# Side-chain changes in a minibinder against a Chloroflexota transcriptional repressor

The target is a transcriptional repressor from Chloroflexota, or possibly one domain of it.

Target sequence: MSERPMRDKGLEQVARALRAKGKRLTPQRALIFQIIKESKEHLPADEIYRRAREEKPRISLSTVYRTLGVLKEMGLVRELHLDEEHHHYELVEEEAHYHLICSKCGGIEEFQSDLVSQLFEELSKRHNFEVKKAHIDVIGICKGCREKESQGPH

Starting binder sequence: GRRERLRALAREYERIANSKASPPELRRQFRRLGRELAREVRGVNREAAELAQRVLDLDPDADVDDYDSLLEEAFEALDRAQ

The two are predicted to dock like this:
């Protein structure tokens, strides 16, 4: 199923946010955003690049990274450090992904909790409010960084 | 000939676009490519010529992605003409 590009609310939001920063929604930026939006999974930058080149063979890897940086700055895409060497990207609008973020190393760990579900139920009842989506980022210090602080690393 | 020069420009564009050069250096190199491209495609491909001219019309401090996007589109237009 496809919709006309100008009726895509996500692209309109991106274009508006870019204009607010004095930037344009270039065809390359639109493509990269759509790849991320249409993915059911978070993607590493090189996979985004590979898919982008299928439609725009001349797109550069530098354009992909610069676009991801801009989208992250605007809060439309989130960078995930799923392992020490690879960063993944996902649309901020994806539900049910909550993160622990280490302020020391930048590592990100996904979590789920029945307590979060209970909180949303409580808010819905107390405020007569329908929760459509939520984002939870918990900033702290990961196990590895805490161990380095309490004793020397190896 | 011109075809060979255009292919050389396209290869040079790809090399620069994927380089680790600083933003000021990327803008300088992209402007140079825009000038060379505009000269090569004048009277040959109107869409590519217009895109190359838009590179030359950009503010010297414009977003690197504006330069890069216009050049990419210009080379894509040349690809479609082949």
């Amino acid at each position: 199923m496809s919709e006309r590009p100008m009726r895509d609310k996500g692209l309109e939001q991106v274009a508006r946010a870019l204009r607010a920063k004095g930037k344009r929604l270039t065809p390359q930026r639109a493509l990269i955003f759509q790849i991320i939006k249409e993915s059911k999974e978070h993607l590493p930058a090189d996979e985004i690049y590979r898919r982008a080149r299928e439609e725009k063979p001349r797109i550069s890897l530098s354009t992909v990274y610069r676009t991801l940086g801009v989208l992250k700055e605007m809060g439309l895409v989130r960078e995930l450090h799923l392992d020490e060497e690879h960063h993944h990207y996902e649309l901020v609008e994806e539900e049910a992904h909550y993160h622990l973020i280490c302020s020391k190393c930048g590592g990100i760990e996904e979590f789920q909790s029945d307590l979060v579900s209970q909180l949303f139920e409580e808010l819905s009842k107390r405020h007569n409010f329908e929760v459509k989506k939520a984002h939870i980022d918990v900033i702290g210090i990961c196990k590895g960084c805490r161990e380095k602080e309490s004793q020397g690393p190896h | 000939g011109r075809r060979e020069r255009l292919r050389a420009l396209a290869r040079e564009y790809e090399r620069i676009a994927n380089s680790k050069a600083s933003p000021p250096e990327l803008r300088r190199q992209f402007r140079r490519l825009g000038r060379e491209l505009a000269r090569e495609v004048r009277g040959v491909n109107r869409e590519a010529a217009e895109l190359a001219q838009r590179v030359l019309d950009l503010d010297p401090d414009a977003d690197v992605d504006d330069y890069d996007s216009l050049l990419e589109e210009a080379f894509e237009a040349l690809d479609r003409a082949q």

Nothing here has been measured: every structure and every effect on binding comes from computation.

## Helix 4 opposite target R24 to Q28

Step 1 changes binder S69→H, and the predicted result is a large decline from the starting design, our first reference. S69 sits in helix 4, where it rests against target T26 and hydrogen bonds to target Q28. The histidine variant has no reliable modelled pose. A plausible reading is that the ring is too bulky for the space and cannot reproduce the short reach of the serine hydroxyl.

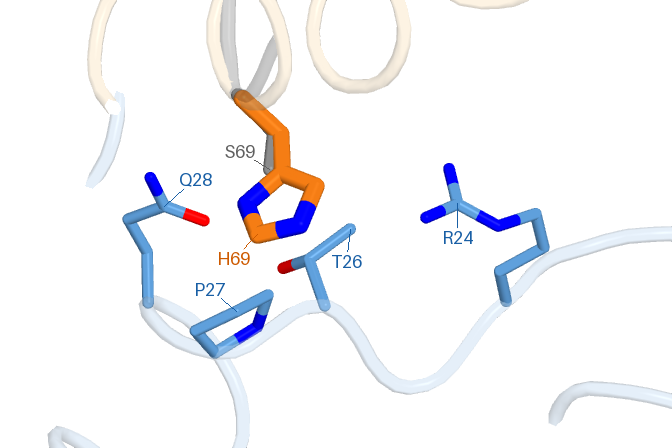
S69→H, overlaid on the reference pose near target R24, T26, P27 and Q28, with the old side chain gray, the new one orange and target residues blue. In every panel, a dashed line is a polar contact in that particular model; the description keeps to bonds found in a majority of the models.

Carrying Y13→L and S69→Q, the binder in step 2 is predicted to bind more weakly than the reference. Y13, in helix 1, only grazes target R58, while S69 has its contacts with T26 and Q28. Glutamine can hydrogen bond but is considerably longer than serine. The variant's placement is uncertain, and the decline cannot be assigned to either change alone.

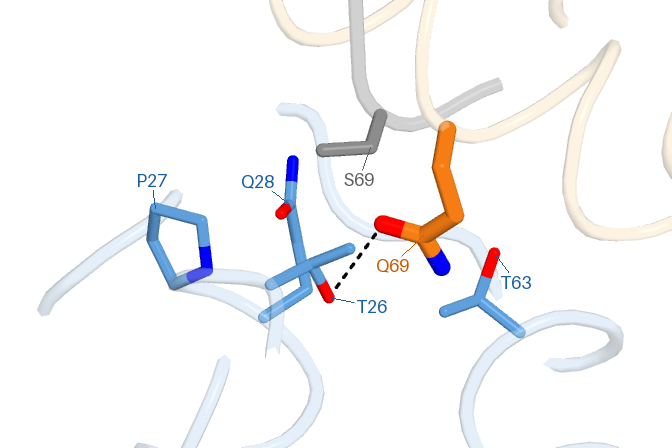
S69→Q with target T26, P27, Q28 and T63.

In step 3, modelled engagement of the target by the L70→F variant intensifies greatly. L70, in helix 4, has no persistent contact with the target, whereas F70 lies against target R24. An aromatic ring offers a broad face to arginine's long side chain and flat, charged tip, which probably explains the gain. The F70 design becomes the reference.

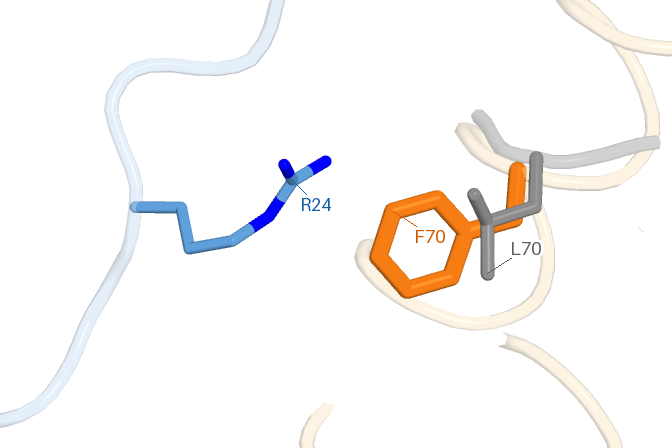
L70→F with target R24.

## The target loop around K56 and R58

Consider F75→M, step 4. Predicted affinity falls far below that of the reference. F75, further along helix 4, packs against target R58, and with methionine there the binder has no dependable pose. Both side chains are hydrophobic, so the likely difference is shape: a flexible chain lacks the rigid, flat surface that a ring presents to arginine.

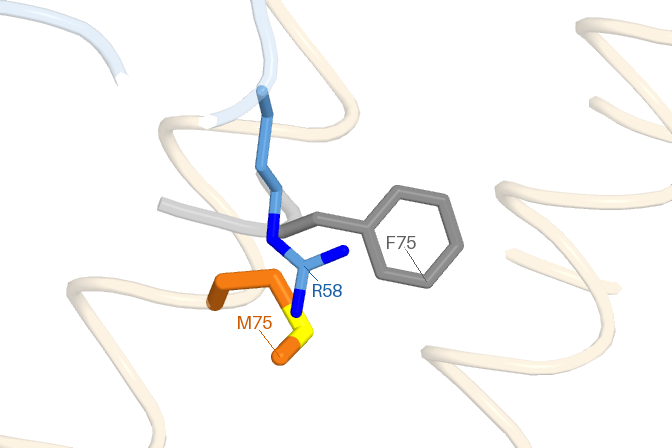
F75→M, overlaid on the reference pose beside target R58.

Relative to the reference, N18→L with E76→K makes the predicted interaction much weaker in step 5. N18, in helix 1, now only brushes target S60, L61 and S62. E76, in helix 4, forms a salt bridge with target K56 and lies against R58. Lysine would bring a positive charge to those two positive residues, but the variant's pose is unresolved and the leucine may also contribute.

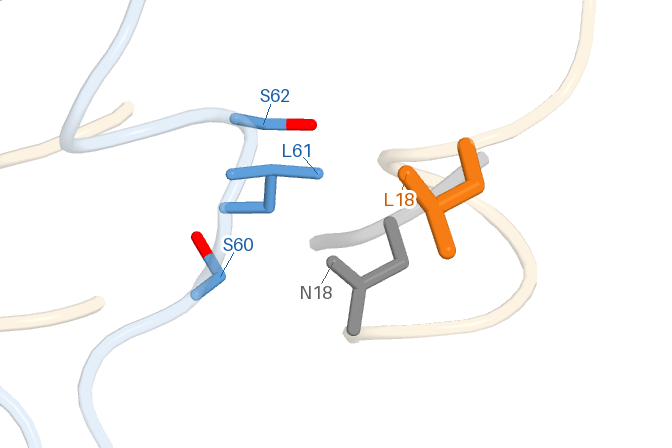
N18→L, overlaid on the reference pose near target S60, L61 and S62.

Step 6 pairs E72→R with E73→P, and the forecast is a steep decline. Both positions are in helix 4. E72 hydrogen bonds to target Q28 and packs against Q28, R58 and I59, while E73 rests on target P27. No convincing complex emerges for the variant. Arginine could be repelled by R58, and proline, which lacks a backbone amide hydrogen, could distort the helix. Either might be enough.

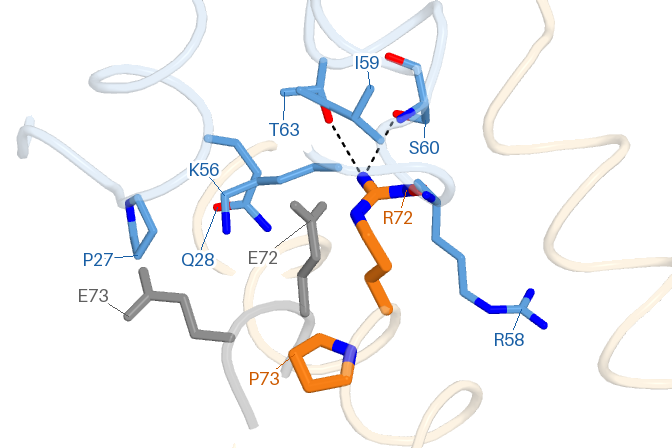
E72→R and E73→P with target residues including P27, Q28, R58 and I59.

With Y13→F and E76→D, the binder in step 7 is expected to hold the target far less well than the reference does. Both changes look mild: one removes a hydroxyl from a residue that scarcely meets target R58, and the other shortens an acid by one carbon. Yet the binder can no longer be placed with confidence. Aspartate may fall short of target K56, although this pair does not isolate that effect.

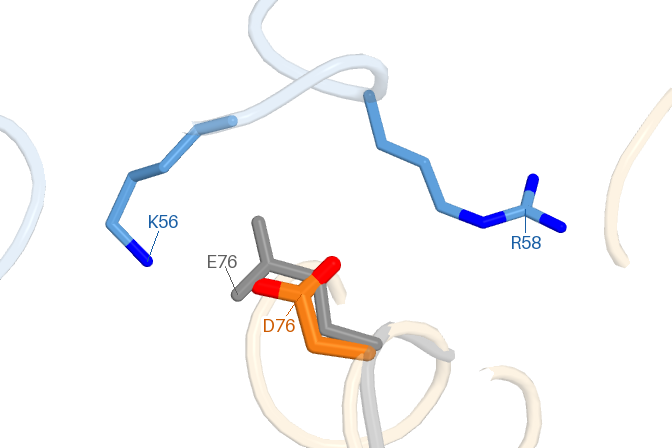
E76→D, overlaid on the reference pose beside target K56 and R58.

In step 8, the N18→L and E76→W variant shows sharply waning engagement in the prediction. Tryptophan removes the charge that pairs with target K56 and adds bulk beside R58, and no trustworthy pose results. The lysine, aspartate and tryptophan results all fit a need for glutamate's charge and length at position 76. Each comes with a helix 1 change, however, so the inference stays tentative.

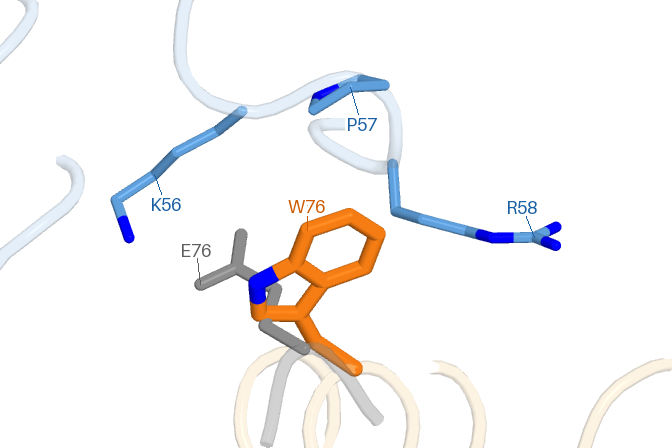
E76→W with target K56, P57 and R58.

## Acidic side chains facing the target's arginines

Take E14→L together with D68→K, step 9. Computed affinity drops far below the reference. E14, in helix 1, forms a salt bridge with target R58. D68, in helix 4, forms one with target R66 and hydrogen bonds to target T63. The variant gives up both acids, adds a positive charge near R66 and has no well-defined pose. Poorer charge matching is a reasonable explanation, though the share of each change is unknown.

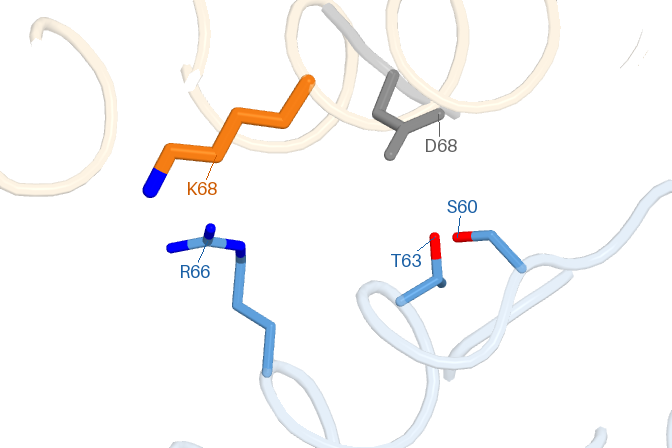
D68→K with target S60, T63 and R66.

In step 10, D65→K alone makes the modelled interaction much weaker than that of the reference. D65, at the beginning of helix 4, packs against target R29 and R66 and forms salt bridges with both. With lysine, the binder finds no credible placement. The change probably turns attraction to these arginines into repulsion.

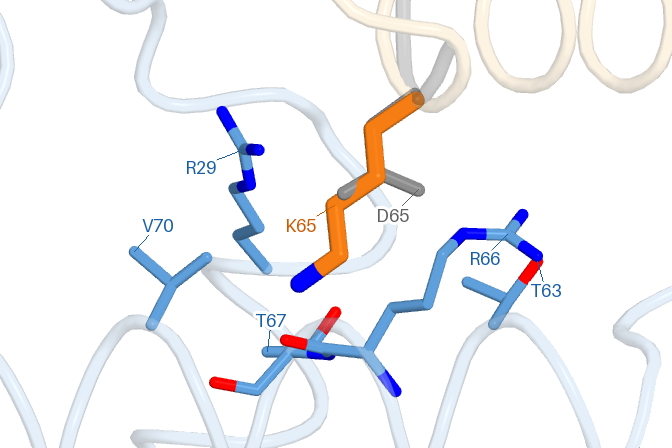
D65→K, overlaid on the reference pose near target R29, T63, R66, T67 and V70.

Step 11 tries D65→W, and the prediction is again a large decline. Tryptophan could in principle stack on an arginine, but it cannot replace the salt bridges to target R29 and R66, and the pose is again uncertain. Because a neutral residue also fares badly, repulsion is unlikely to be the whole story. The position seems to need the negative charge, the compact size or both.

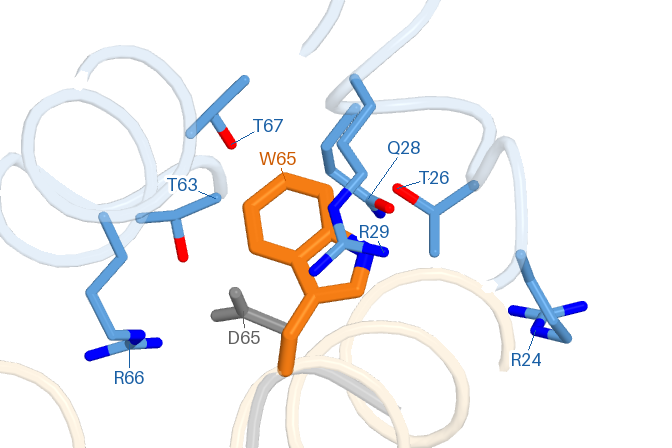
D65→W, overlaid on the reference pose among target residues including R29, T63 and R66.

## The surface around target Q28

Carrying S69→A, the binder in step 12 forms a weaker predicted interaction than the reference. A69 still rests against target T26, but the hydrogen bond to Q28 is gone. Alanine is essentially serine without its hydroxyl, so this comparison suggests that the hydroxyl contributes and that small size alone is not enough.

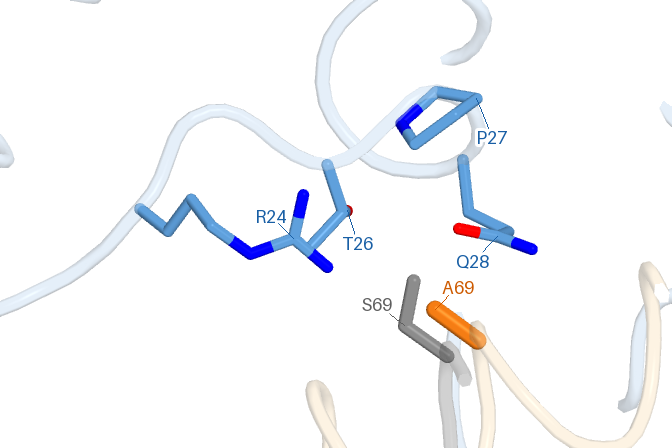
S69→A with target R24, T26, P27 and Q28.

Step 13 makes S69→Q on its own, and computed engagement wanes greatly. Q69 keeps the contact with target T26 and hydrogen bonds to target R29 in place of Q28. Elsewhere, binder F70 loses its packing on R24, E72 on I59 and E73 on P27. The longer side chain appears to shift helix 4 out of its seat. Always check the neighbours of a change, since a new hydrogen bond can come at the expense of surrounding contacts.

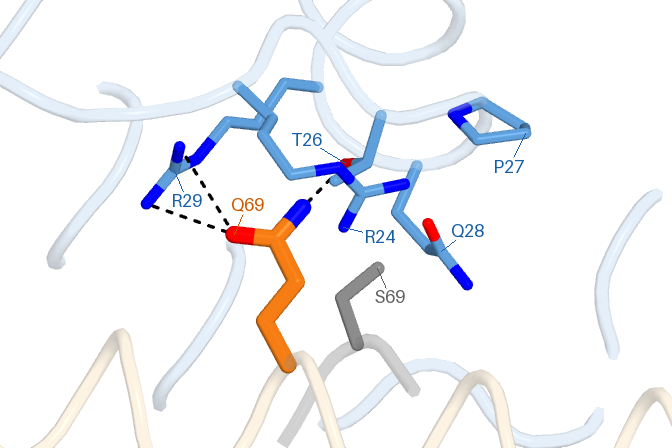
S69→Q with target R24, T26, P27, Q28 and R29.

Consider L26→M with E72→L, step 14. Predicted affinity rises above that of the reference. Binder L26, in helix 2, has no lasting target contact, and M26 just reaches target R66. L72 still packs against target Q28 and R58, but lacks glutamate's hydrogen bond to Q28 and its contact with I59.

These contacts do not readily explain the gain. Leucine may suit the nonpolar stretches of Q28 and R58, or methionine may help the binder's own packing, but neither is tested alone. Both changes join F70 in the new reference.

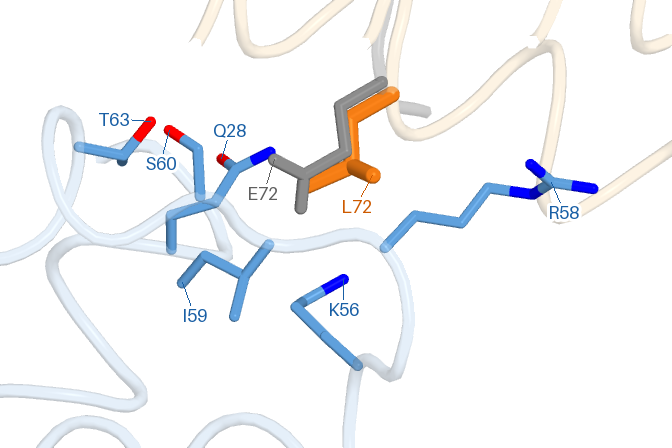
E72→L with target residues including Q28, R58 and I59.

## The two ends of helix 4

Relative to this reference, D79→N weakens the predicted interaction in step 15. D79, near the end of helix 4, forms a salt bridge with target R58. Asparagine is about the same size but uncharged, and it keeps no consistent target contact. Binder F75 also loses its packing on R58, which suggests that the acid helps hold the arginine against the ring.

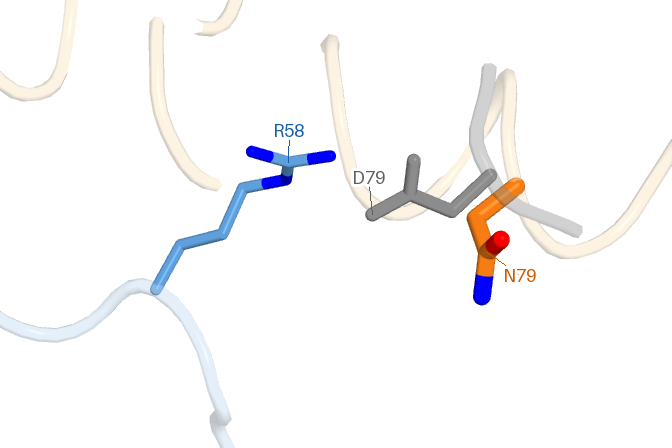
D79→N with target R58.

Step 16 returns to D65→W, now alongside M26 and L72, and the modelled outcome is a large decline. The aspartate's salt bridges to target R29 and R66 are given up, and once more no reliable pose is found. The gain from step 14 does not appear to make this position any more tolerant.

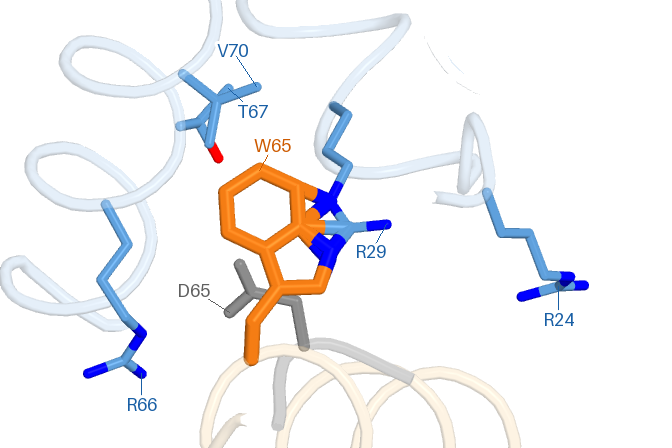
D65→W with target R24, R29, R66, T67 and V70.

## What this target wants from a binder

The best design overall is the reference from step 14, carrying L26→M, L70→F and E72→L. It has a confidently modelled interface and is predicted to bind much more strongly than the starting design.

Final binder sequence: GRRERLRALAREYERIANSKASPPEMRRQFRRLGRELAREVRGVNREAAELAQRVLDLDPDADVDDYDSFLLEAFEALDRAQ

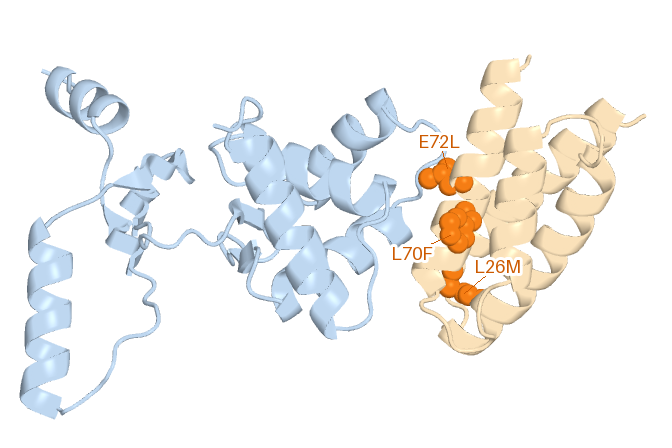
The whole final complex, with the target pale blue, the binder pale orange and the side chains that differ from the start as orange spheres.

The predictions favor an acidic binder face, built mainly on helix 4, against this positively charged site. The clearest cases are binder D65, which pairs with target R29 and R66, and D79, which pairs with R58. Binder E14, D68 and E76 also look worth keeping, opposite R58, R66 and K56 respectively, although each is changed only in combination. Binder D63 and D66 add salt bridges to R29 and R24 but are untested.

Among these charges, the predictions favor aromatic rings that lie against arginines: binder F70 on target R24 and F75 on R58. Position 69 does best with serine, which is small enough to sit against target T26 while hydrogen bonding to Q28. Position 72 accepts leucine against Q28 and R58, at least in the company of M26.

The changes to avoid, on these predictions, are removing the acid at 65 or 79, enlarging S69 or dropping its hydroxyl, and trading the ring at 75 for a flexible chain. Adding positive charge to this face or proline to helix 4 also looks unfavorable, though most of that evidence comes from paired changes.